The target was the Activator of Hsp90 ATPase homologue 1/2-like C-terminal domain-containing protein, with this sequence: MTEPLVVRREVQIAAPPATVFAFLTDPEKIMSWMGAEAATEPRPGGLYLIKSVGRRNTARGEFREVIPVHRLAYSFGWEGGEEVPPGSSLIEIDLVDHDGGTLLRMTHSGLPNEGQCAAHARGWTHYLGRLAIAAAGGNPGPDQGAATADT

The starting design was a 92-residue minibinder: SEYYRYLVQKMYEFFDEQFEEFKKSGLTLEEAVKKFKKKAKKKFKELLKELAKDPKIAEEQKGYTEDKKKAFLDYMAYAFEQEIKQYEKKQQ

Predicted complex (target, then binder):
Amino acid sequence: MTEPLVVRREVQIAAPPATVFAFLTDPEKIMSWMGAEAATEPRPGGLYLIKSVGRRNTARGEFREVIPVHRLAYSFGWEGGEEVPPGSSLIEIDLVDHDGGTLLRMTHSGLPNEGQCAAHARGWTHYLGRLAIAAAGGNPGPDQGAATADT
Amino acid sequence: SEYYRYLVQKMYEFFDEQFEEFKKSGLTLEEAVKKFKKKAKKKFKELLKELAKDPKIAEEQKGYTEDKKKAFLDYMAYAFEQEIKQYEKKQQ
Repeated sequence: MTEPLVVRREVQIAAPPATVFAFLTDPEKIMSWMGAEAATEPRPGGLYLIKSVGRRNTARGEFREVIPVHRLAYSFGWEGGEEVPPGSSLIEIDLVDHDGGTLLRMTHSGLPNEGQCAAHARGWTHYLGRLAIAAAGGNPGPDQGAATADT
Repeated sequence: SEYYRYLVQKMYEFFDEQFEEFKKSGLTLEEAVKKFKKKAKKKFKELLKELAKDPKIAEEQKGYTEDKKKAFLDYMAYAFEQEIKQYEKKQQ
């Protein structure tokens, strides 16, 4: 392995950090860009739970750090998943004032192999694009899942 | 930074204390959230003042604008409201 098993993404969002933060923590706002159901208790030790469209997959985690407006960190995994079970990986998101909006920096670490990194990277690219639209007041359309036939 | 983490930890401890008081209070959702907003603002101000006694933290606080402080407090009030709603749903 010559590369760390980490997914990093940055996206510029045409909305203030407080707005972007709400779209990462309020279940109703989360569902505008990701998932069919969301449940969050965004404080240390609180639940993070997203059920995919069709409710075939459930992402589950626990918030590790919540600095309102500025930063989130939560454990992450898939219920019933063998490669990335709940608690096996960590998502960190920083929100920084930038160019009249927000620069979102995301790091997803603890992934077990390059295949899982590639799959999650594609998912993050897809959903962060939808987040950018929703947080800026647009409509990204219904969530149809990441359109990848990923292995 | 470390001071943000300390600030957040203390505010969530305060949050938990206020929620336990709410459960004993008989207040409506609206009354409880209004009370929480006033108390949280006071607590937040006290914590920032205490932390600013360290000159390094006082310098870092210059970047913590009034808009960001308001957003922090607005978020805490929103979270408190949601906690009450979930608690009341479970009591059905």

All structures and binding verdicts here were computed, not measured.

The first mutant carried Ala71Leu, in helix 4 of the binder, and it was flagged for a possible loss of affinity. Neither it nor the starting design could be placed on the target with confidence, so there were no reliable contacts to explain the difference. The starting design remained the current lead.

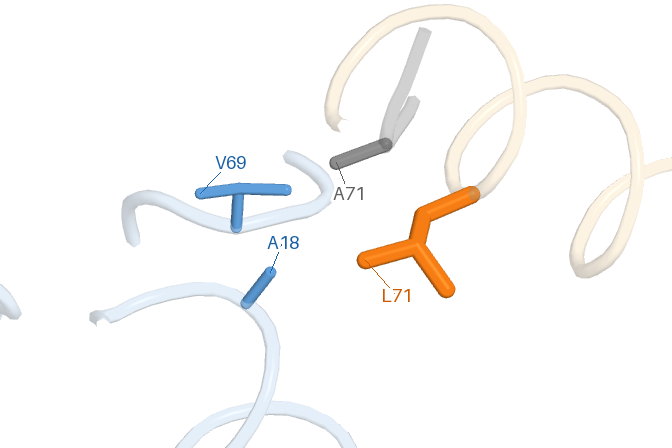
Ala71Leu is shown with target Ala18 and Val69, with the old side chain in gray, the new one in orange and the target's residues in blue. Here and below, any dashes link polar atoms that lie close in one sampled model; the text follows the consensus of the predictions, so the two can differ.

Next came Val8Ile, in the binder's helix 1, and the computed verdict was a loss. Isoleucine added one carbon to an already branched, hydrophobic side chain. With the binding mode uncertain both before and after, the cause stayed open, and the mutation was dropped.

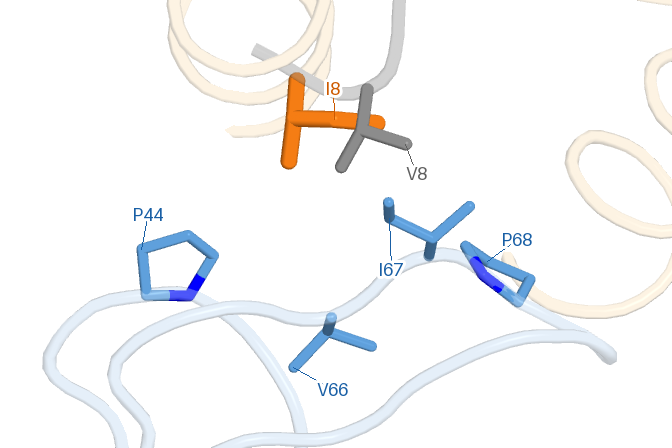
Val8Ile is shown with target Pro44, Val66, Ile67 and Pro68.

After Tyr75His, in helix 4, predicted affinity turned out higher. With tyrosine the binder had no well-defined place on the target; with histidine it had one. His75 lay against target Phe21, Pro42, Val66 and Pro68, and made a hydrogen bond to the backbone of Pro42. The smaller ring probably fitted among those nonpolar side chains while holding a polar nitrogen within reach of the backbone. This mutant became the current lead.

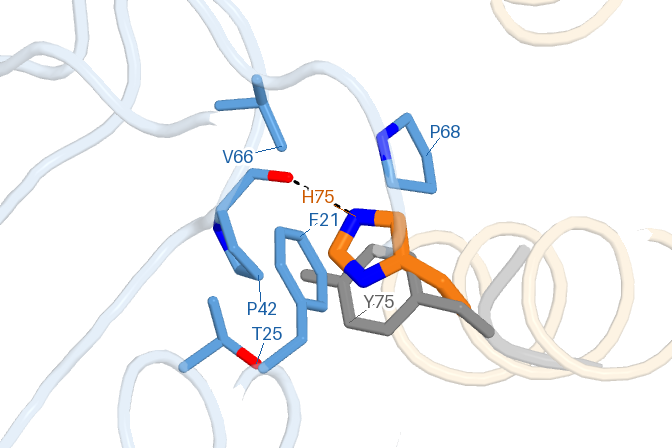
Tyr75His is shown with target Phe21, Thr25, Pro42, Val66 and Pro68.

Arg5Val+Tyr12Arg, both in helix 1, drew a flag for a possible large loss of affinity. In the current lead, binder Arg5 formed a salt bridge with target Glu65, though it also sat near the positive charge of target Arg71. Binder Tyr12 rested on target Arg43 and Pro44. The double mutant could no longer be positioned reliably. An arginine facing Arg43 may have been repelled, but the two mutations could not be judged separately, and neither was kept.

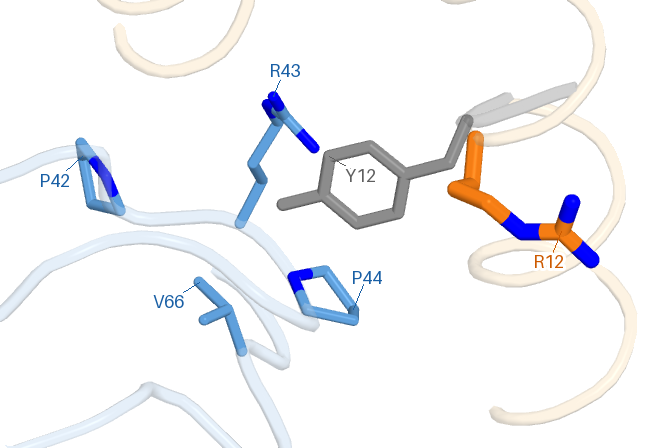
Tyr12Arg is shown with target Pro42, Arg43, Pro44 and Val66, with the mutant laid onto the earlier design's pose.

Tyr12Met was then assessed alone, and the verdict was a large predicted loss. Changing this one residue was enough to leave the binding mode uncertain. Methionine was hydrophobic but flexible, and it presumably could not replace the flat ring that tyrosine had set against target Arg43 and Pro44. The current lead kept its tyrosine.

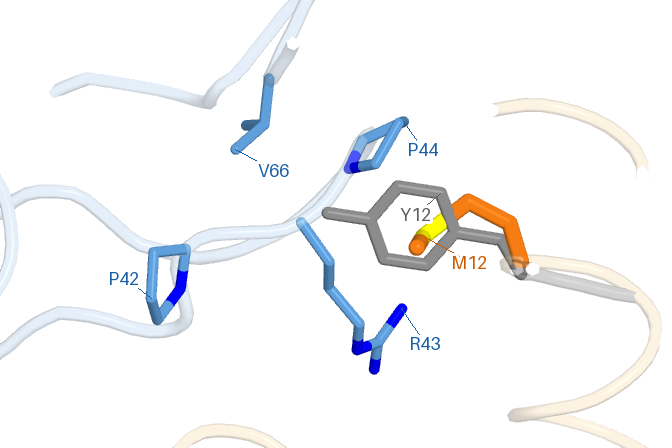
Tyr12Met, overlaid on the earlier design's pose, is shown with target Pro42, Arg43, Pro44 and Val66.

With Arg5Leu+Val8Ala, modelled affinity came out higher. Binder position 5 gave up its salt bridge to target Glu65, escaped the like charge of target Arg71, and as leucine settled against target Ile67. Binder position 8 touched that same Ile67 as either valine or alanine. A plausible reading was that leucine covered a hydrophobic side chain while alanine let the helix sit more comfortably, though neither could take the credit alone. Both passed into the current lead, joining His75.

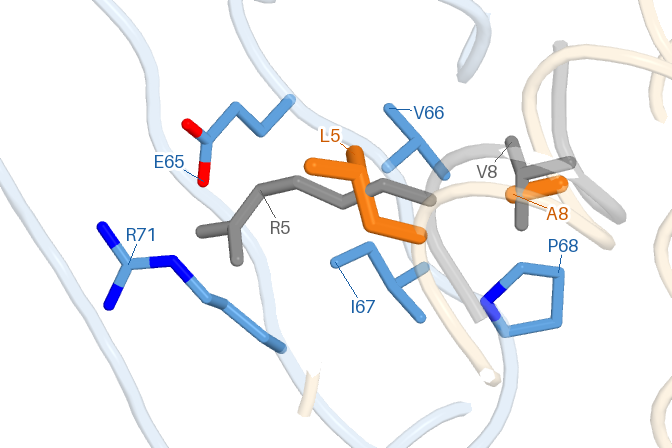
Arg5Leu+Val8Ala is shown with target Glu65, Val66, Ile67, Pro68 and Arg71.

The flag on His75Lys was for a possible steep drop in affinity. The histidine had been nestled among target Phe21, Thr25, Pro42, Val66 and Pro68, hydrogen-bonded to the Pro42 backbone, and with lysine no trustworthy complex emerged. Lysine could also donate hydrogen bonds, but a flexible, charged chain was probably a poor match for such largely nonpolar surroundings. Histidine stayed.

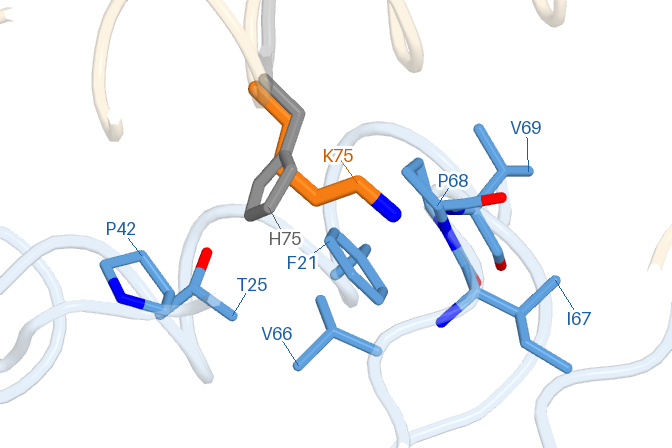
His75Lys, overlaid on the earlier design's pose, is shown with target Phe21, Thr25, Pro42, Val66, Ile67, Pro68 and Val69.

One residue along helix 4, Met76His was scored as a large predicted loss. Methionine had only grazed target Pro68, whereas histidine made fuller contact with it, and elsewhere binder Glu83 stopped packing against target Arg43. Those shifts did not readily explain so big a drop. Closer contact evidently did not guarantee a better design, and the methionine was retained.

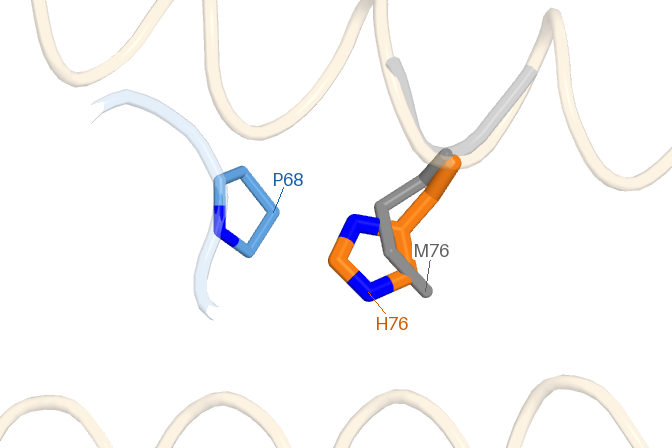
Met76His is shown with target Pro68.

Following Tyr12Met+Glu83Asp, expected affinity was far lower. Binder Tyr12 had lain against target Arg43, Pro44 and Val66, with a hydrogen bond to the Val66 backbone, while binder Glu83 had reached from helix 4 to form a salt bridge with Arg43. The mutant had no dependable placement. Tyr12Met had already done similar damage alone, so it may have accounted for the result, which said little about the aspartate. The pair was discarded.

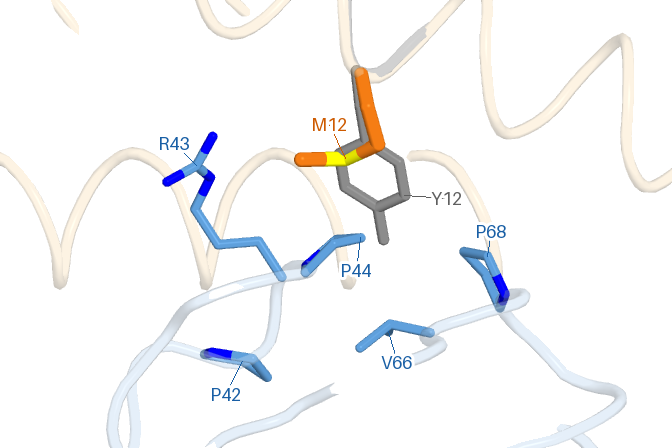
Tyr12Met is shown with target Pro42, Arg43, Pro44, Val66 and Pro68, with the mutant laid onto the earlier design's pose.

Ala8Leu was flagged as a possible large loss of affinity. Alanine had sat against target Ile67, and with leucine the binding mode became unclear. Together with the earlier result for isoleucine, this suggested a tight space between helix 1 and the target, where extra hydrophobic bulk got in the way. The current lead held on to alanine.

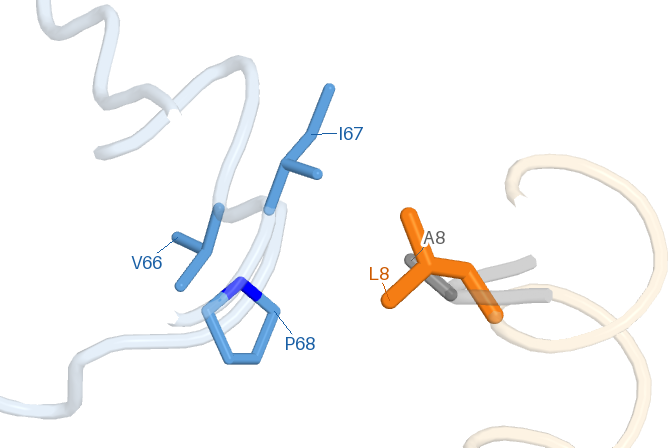
Ala8Leu is shown with target Val66, Ile67 and Pro68.

For Tyr12Lys, the computed verdict was a heavy loss. Tyrosine's contacts with target Arg43, Pro44 and Val66, and its backbone hydrogen bond, gave way to a complex too uncertain to interpret. A positive charge beside Arg43 may have hurt, but uncharged methionine had also fared badly, so the missing ring was the simpler inference. The lysine was not carried forward.

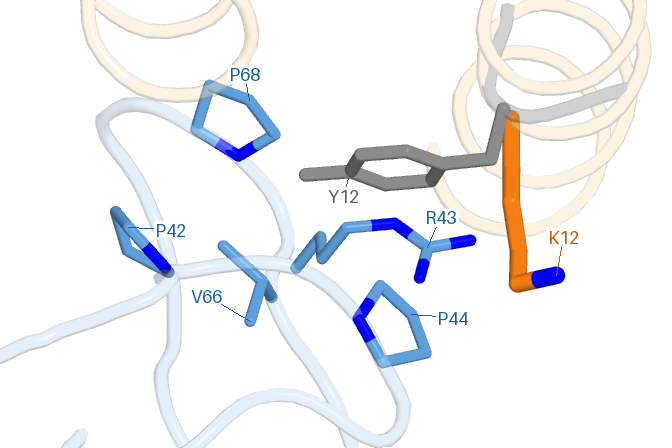
Tyr12Lys, overlaid on the earlier design's pose, is shown with target Pro42, Arg43, Pro44, Val66 and Pro68.

After Gln86Lys, farther along helix 4, predicted affinity rose. Glutamine had already touched Glu41, on a strand of the target, and lysine preserved that contact while adding a salt bridge. Binder Glu83 lost its packing against target Arg43, but the new pairing of opposite charges apparently outweighed any cost. Lys86 became part of the current lead.

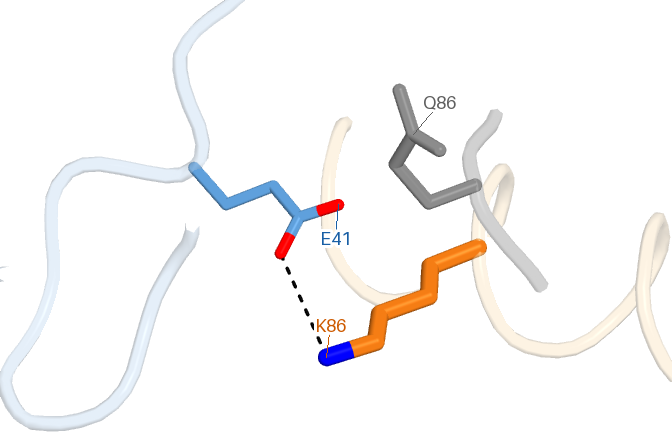
Gln86Lys is shown with target Glu41.

At the same position, Lys86Leu was flagged for a possible decline in affinity. Leucine still touched target Glu41 but could offer it no salt bridge. Elsewhere, binder Tyr78 gained a contact with target Asp26, and binder Tyr64 lost one with target His70. Since glutamine, lysine and leucine had all reached Glu41, charge was the likeliest thing setting lysine apart, and lysine was kept.

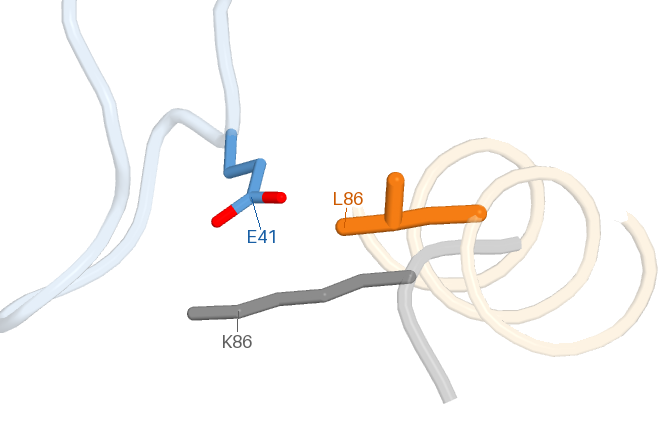
Lys86Leu is shown with target Glu41.

Back in helix 1, Tyr12Trp was scored as a predicted gain. Like tyrosine, tryptophan lay against target Arg43, Pro44 and Val66 and hydrogen-bonded to the Val66 backbone, while binder His75 lost touch with Val66. No new partner explained the improvement. Perhaps the broader indole ring covered the same patch more fully, with its NH standing in for the tyrosine hydroxyl. The tryptophan mutant took over as the current lead.

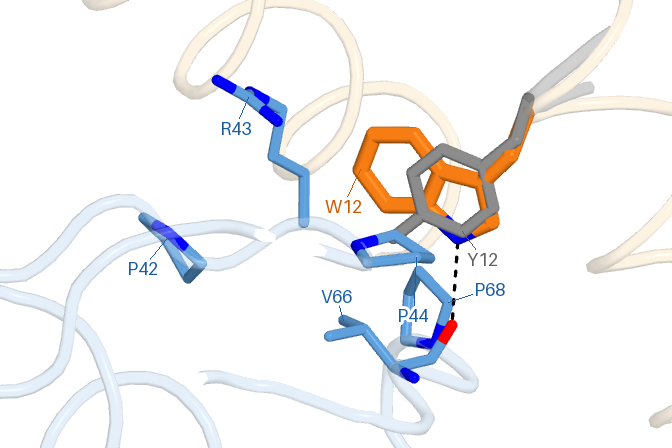
Tyr12Trp is shown with target Pro42, Arg43, Pro44, Val66 and Pro68.

With Ala8Arg+Phe15Tyr, computed affinity turned out far lower. Binder Ala8 had been in contact with target Ile67, and binder Phe15 with target Arg43, but the mutant found no convincing position. A long, charged arginine would likely have been hard to fit where even leucine had fared poorly. The hydroxyl added at position 15 was never tested alone, so its share remained unknown. Both mutations were set aside.

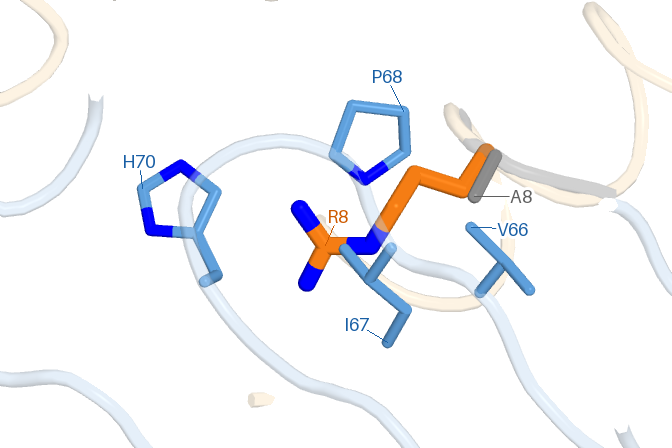
Ala8Arg is shown with target Val66, Ile67, Pro68 and His70, with the mutant laid onto the earlier design's pose.

Glu83Asp, now by itself, was flagged as possibly making no difference to affinity. In the model of the current lead, the glutamate packed against target Arg43 and formed a salt bridge with it, and aspartate did both despite being one carbon shorter. The long, flexible arginine could presumably accommodate either acid. This also supported the idea that methionine had driven the loss in Tyr12Met+Glu83Asp. Glu83 stayed in place.

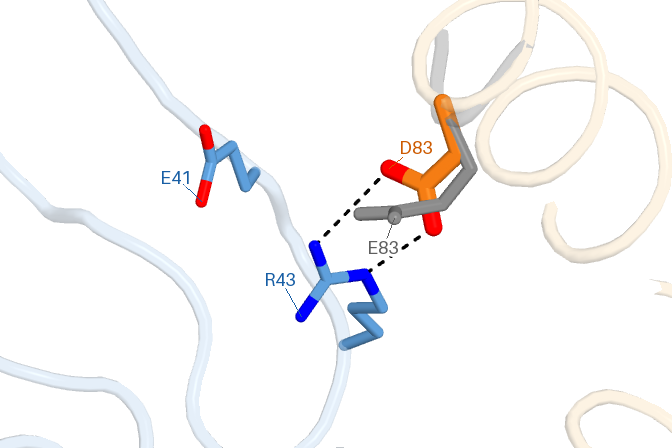
Glu83Asp is shown with target Glu41 and Arg43.

The verdict on Trp12Leu was a large predicted loss. Tryptophan had covered target Arg43, Pro44 and Val66, and without it the binder could not be confidently placed. Leucine had neither an aromatic face nor a side-chain donor for the Val66 backbone, so hydrophobicity alone again seemed insufficient here. The current lead was unchanged.

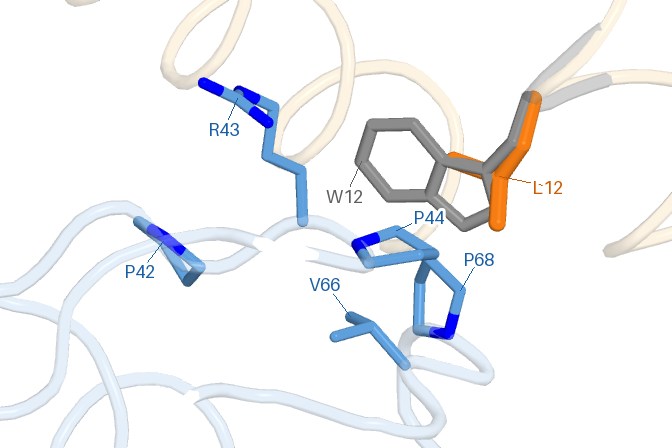
Trp12Leu, overlaid on the earlier design's pose, is shown with target Pro42, Arg43, Pro44, Val66 and Pro68.

Following Tyr4Leu, near the start of helix 1, modelled affinity was higher. Both the old and the new side chain leaned on target His70, and elsewhere binder Tyr78 lost its contact with target Pro42. Leucine may have fitted more easily beside the histidine, but the contacts did not reveal the reason. The mutation was kept.

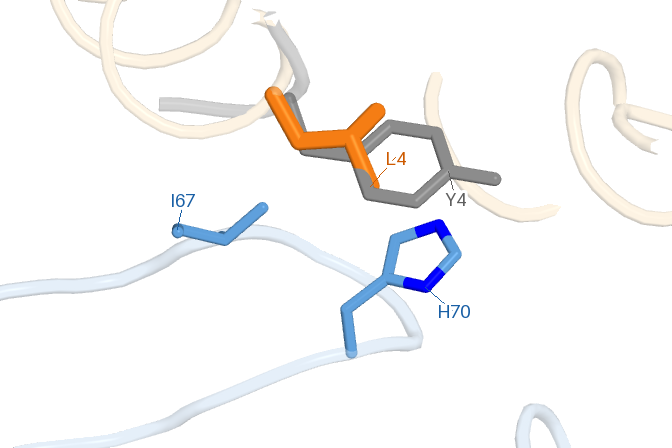
Tyr4Leu is shown with target Ile67 and His70.

That mutant was the best of the series, carrying Tyr4Leu+Arg5Leu+Val8Ala+Tyr12Trp+Tyr75His+Gln86Lys. It ranked far above the starting design and had a confidently predicted interface. Its sequence was: SEYLLYLAQKMWEFFDEQFEEFKKSGLTLEEAVKKFKKKAKKKFKELLKELAKDPKIAEEQKGYTEDKKKAFLDHMAYAFEQEIKKYEKKQQ

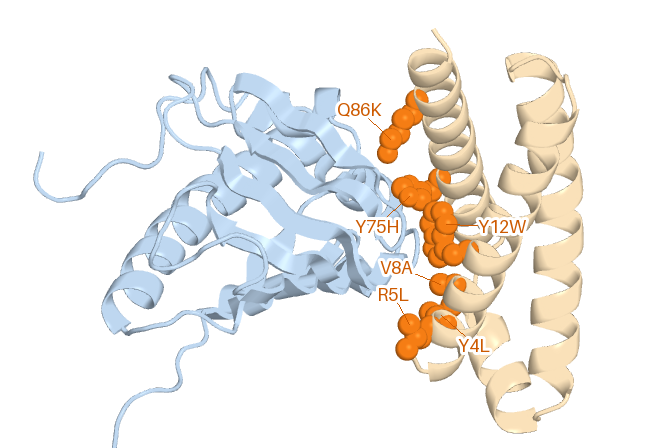
The whole final complex is shown with the target in pale blue, the binder in pale orange and the side chains that differ from the start as orange spheres.

So what did this target want from a binder? The predictions favored helices 1 and 4 laid across two stretches of the target, Glu41 to Pro44 and Val66 to His70, with two ring-bearing side chains that each combined packing with a hydrogen bond to the target's backbone. One was histidine at binder position 75, set among target Phe21, Thr25, Pro42 and Pro68. The other was tryptophan at binder position 12, with tyrosine second best, lying over target Arg43, Pro44 and Val66.

Around those anchors, the predictions favored leucine at binder position 4 against target His70, and leucine at 5 together with a small alanine at 8 against target Ile67. They preferred a positive charge at binder position 86, opposite target Glu41, and accepted either acid at binder position 83 beside target Arg43, although in the final model Glu83 also lay near the like charge of Glu41. That model showed further contacts whose individual worth was never tested: binder Phe15, Tyr64 and Phe72 touched target Arg43, His70 and Pro68, respectively, and binder Asp16 and Lys68 formed salt bridges with target Arg43 and Asp97.

On the binder, the predictions argued against non-aromatic residues at 12, bulky ones at 8, tyrosine or lysine at 75, histidine in place of methionine at 76, and giving up the charge at 86. Overall they favored rings that could reach the target's backbone, modest aliphatic side chains beside its Ile67 and His70, and a complementary charge facing its Glu41.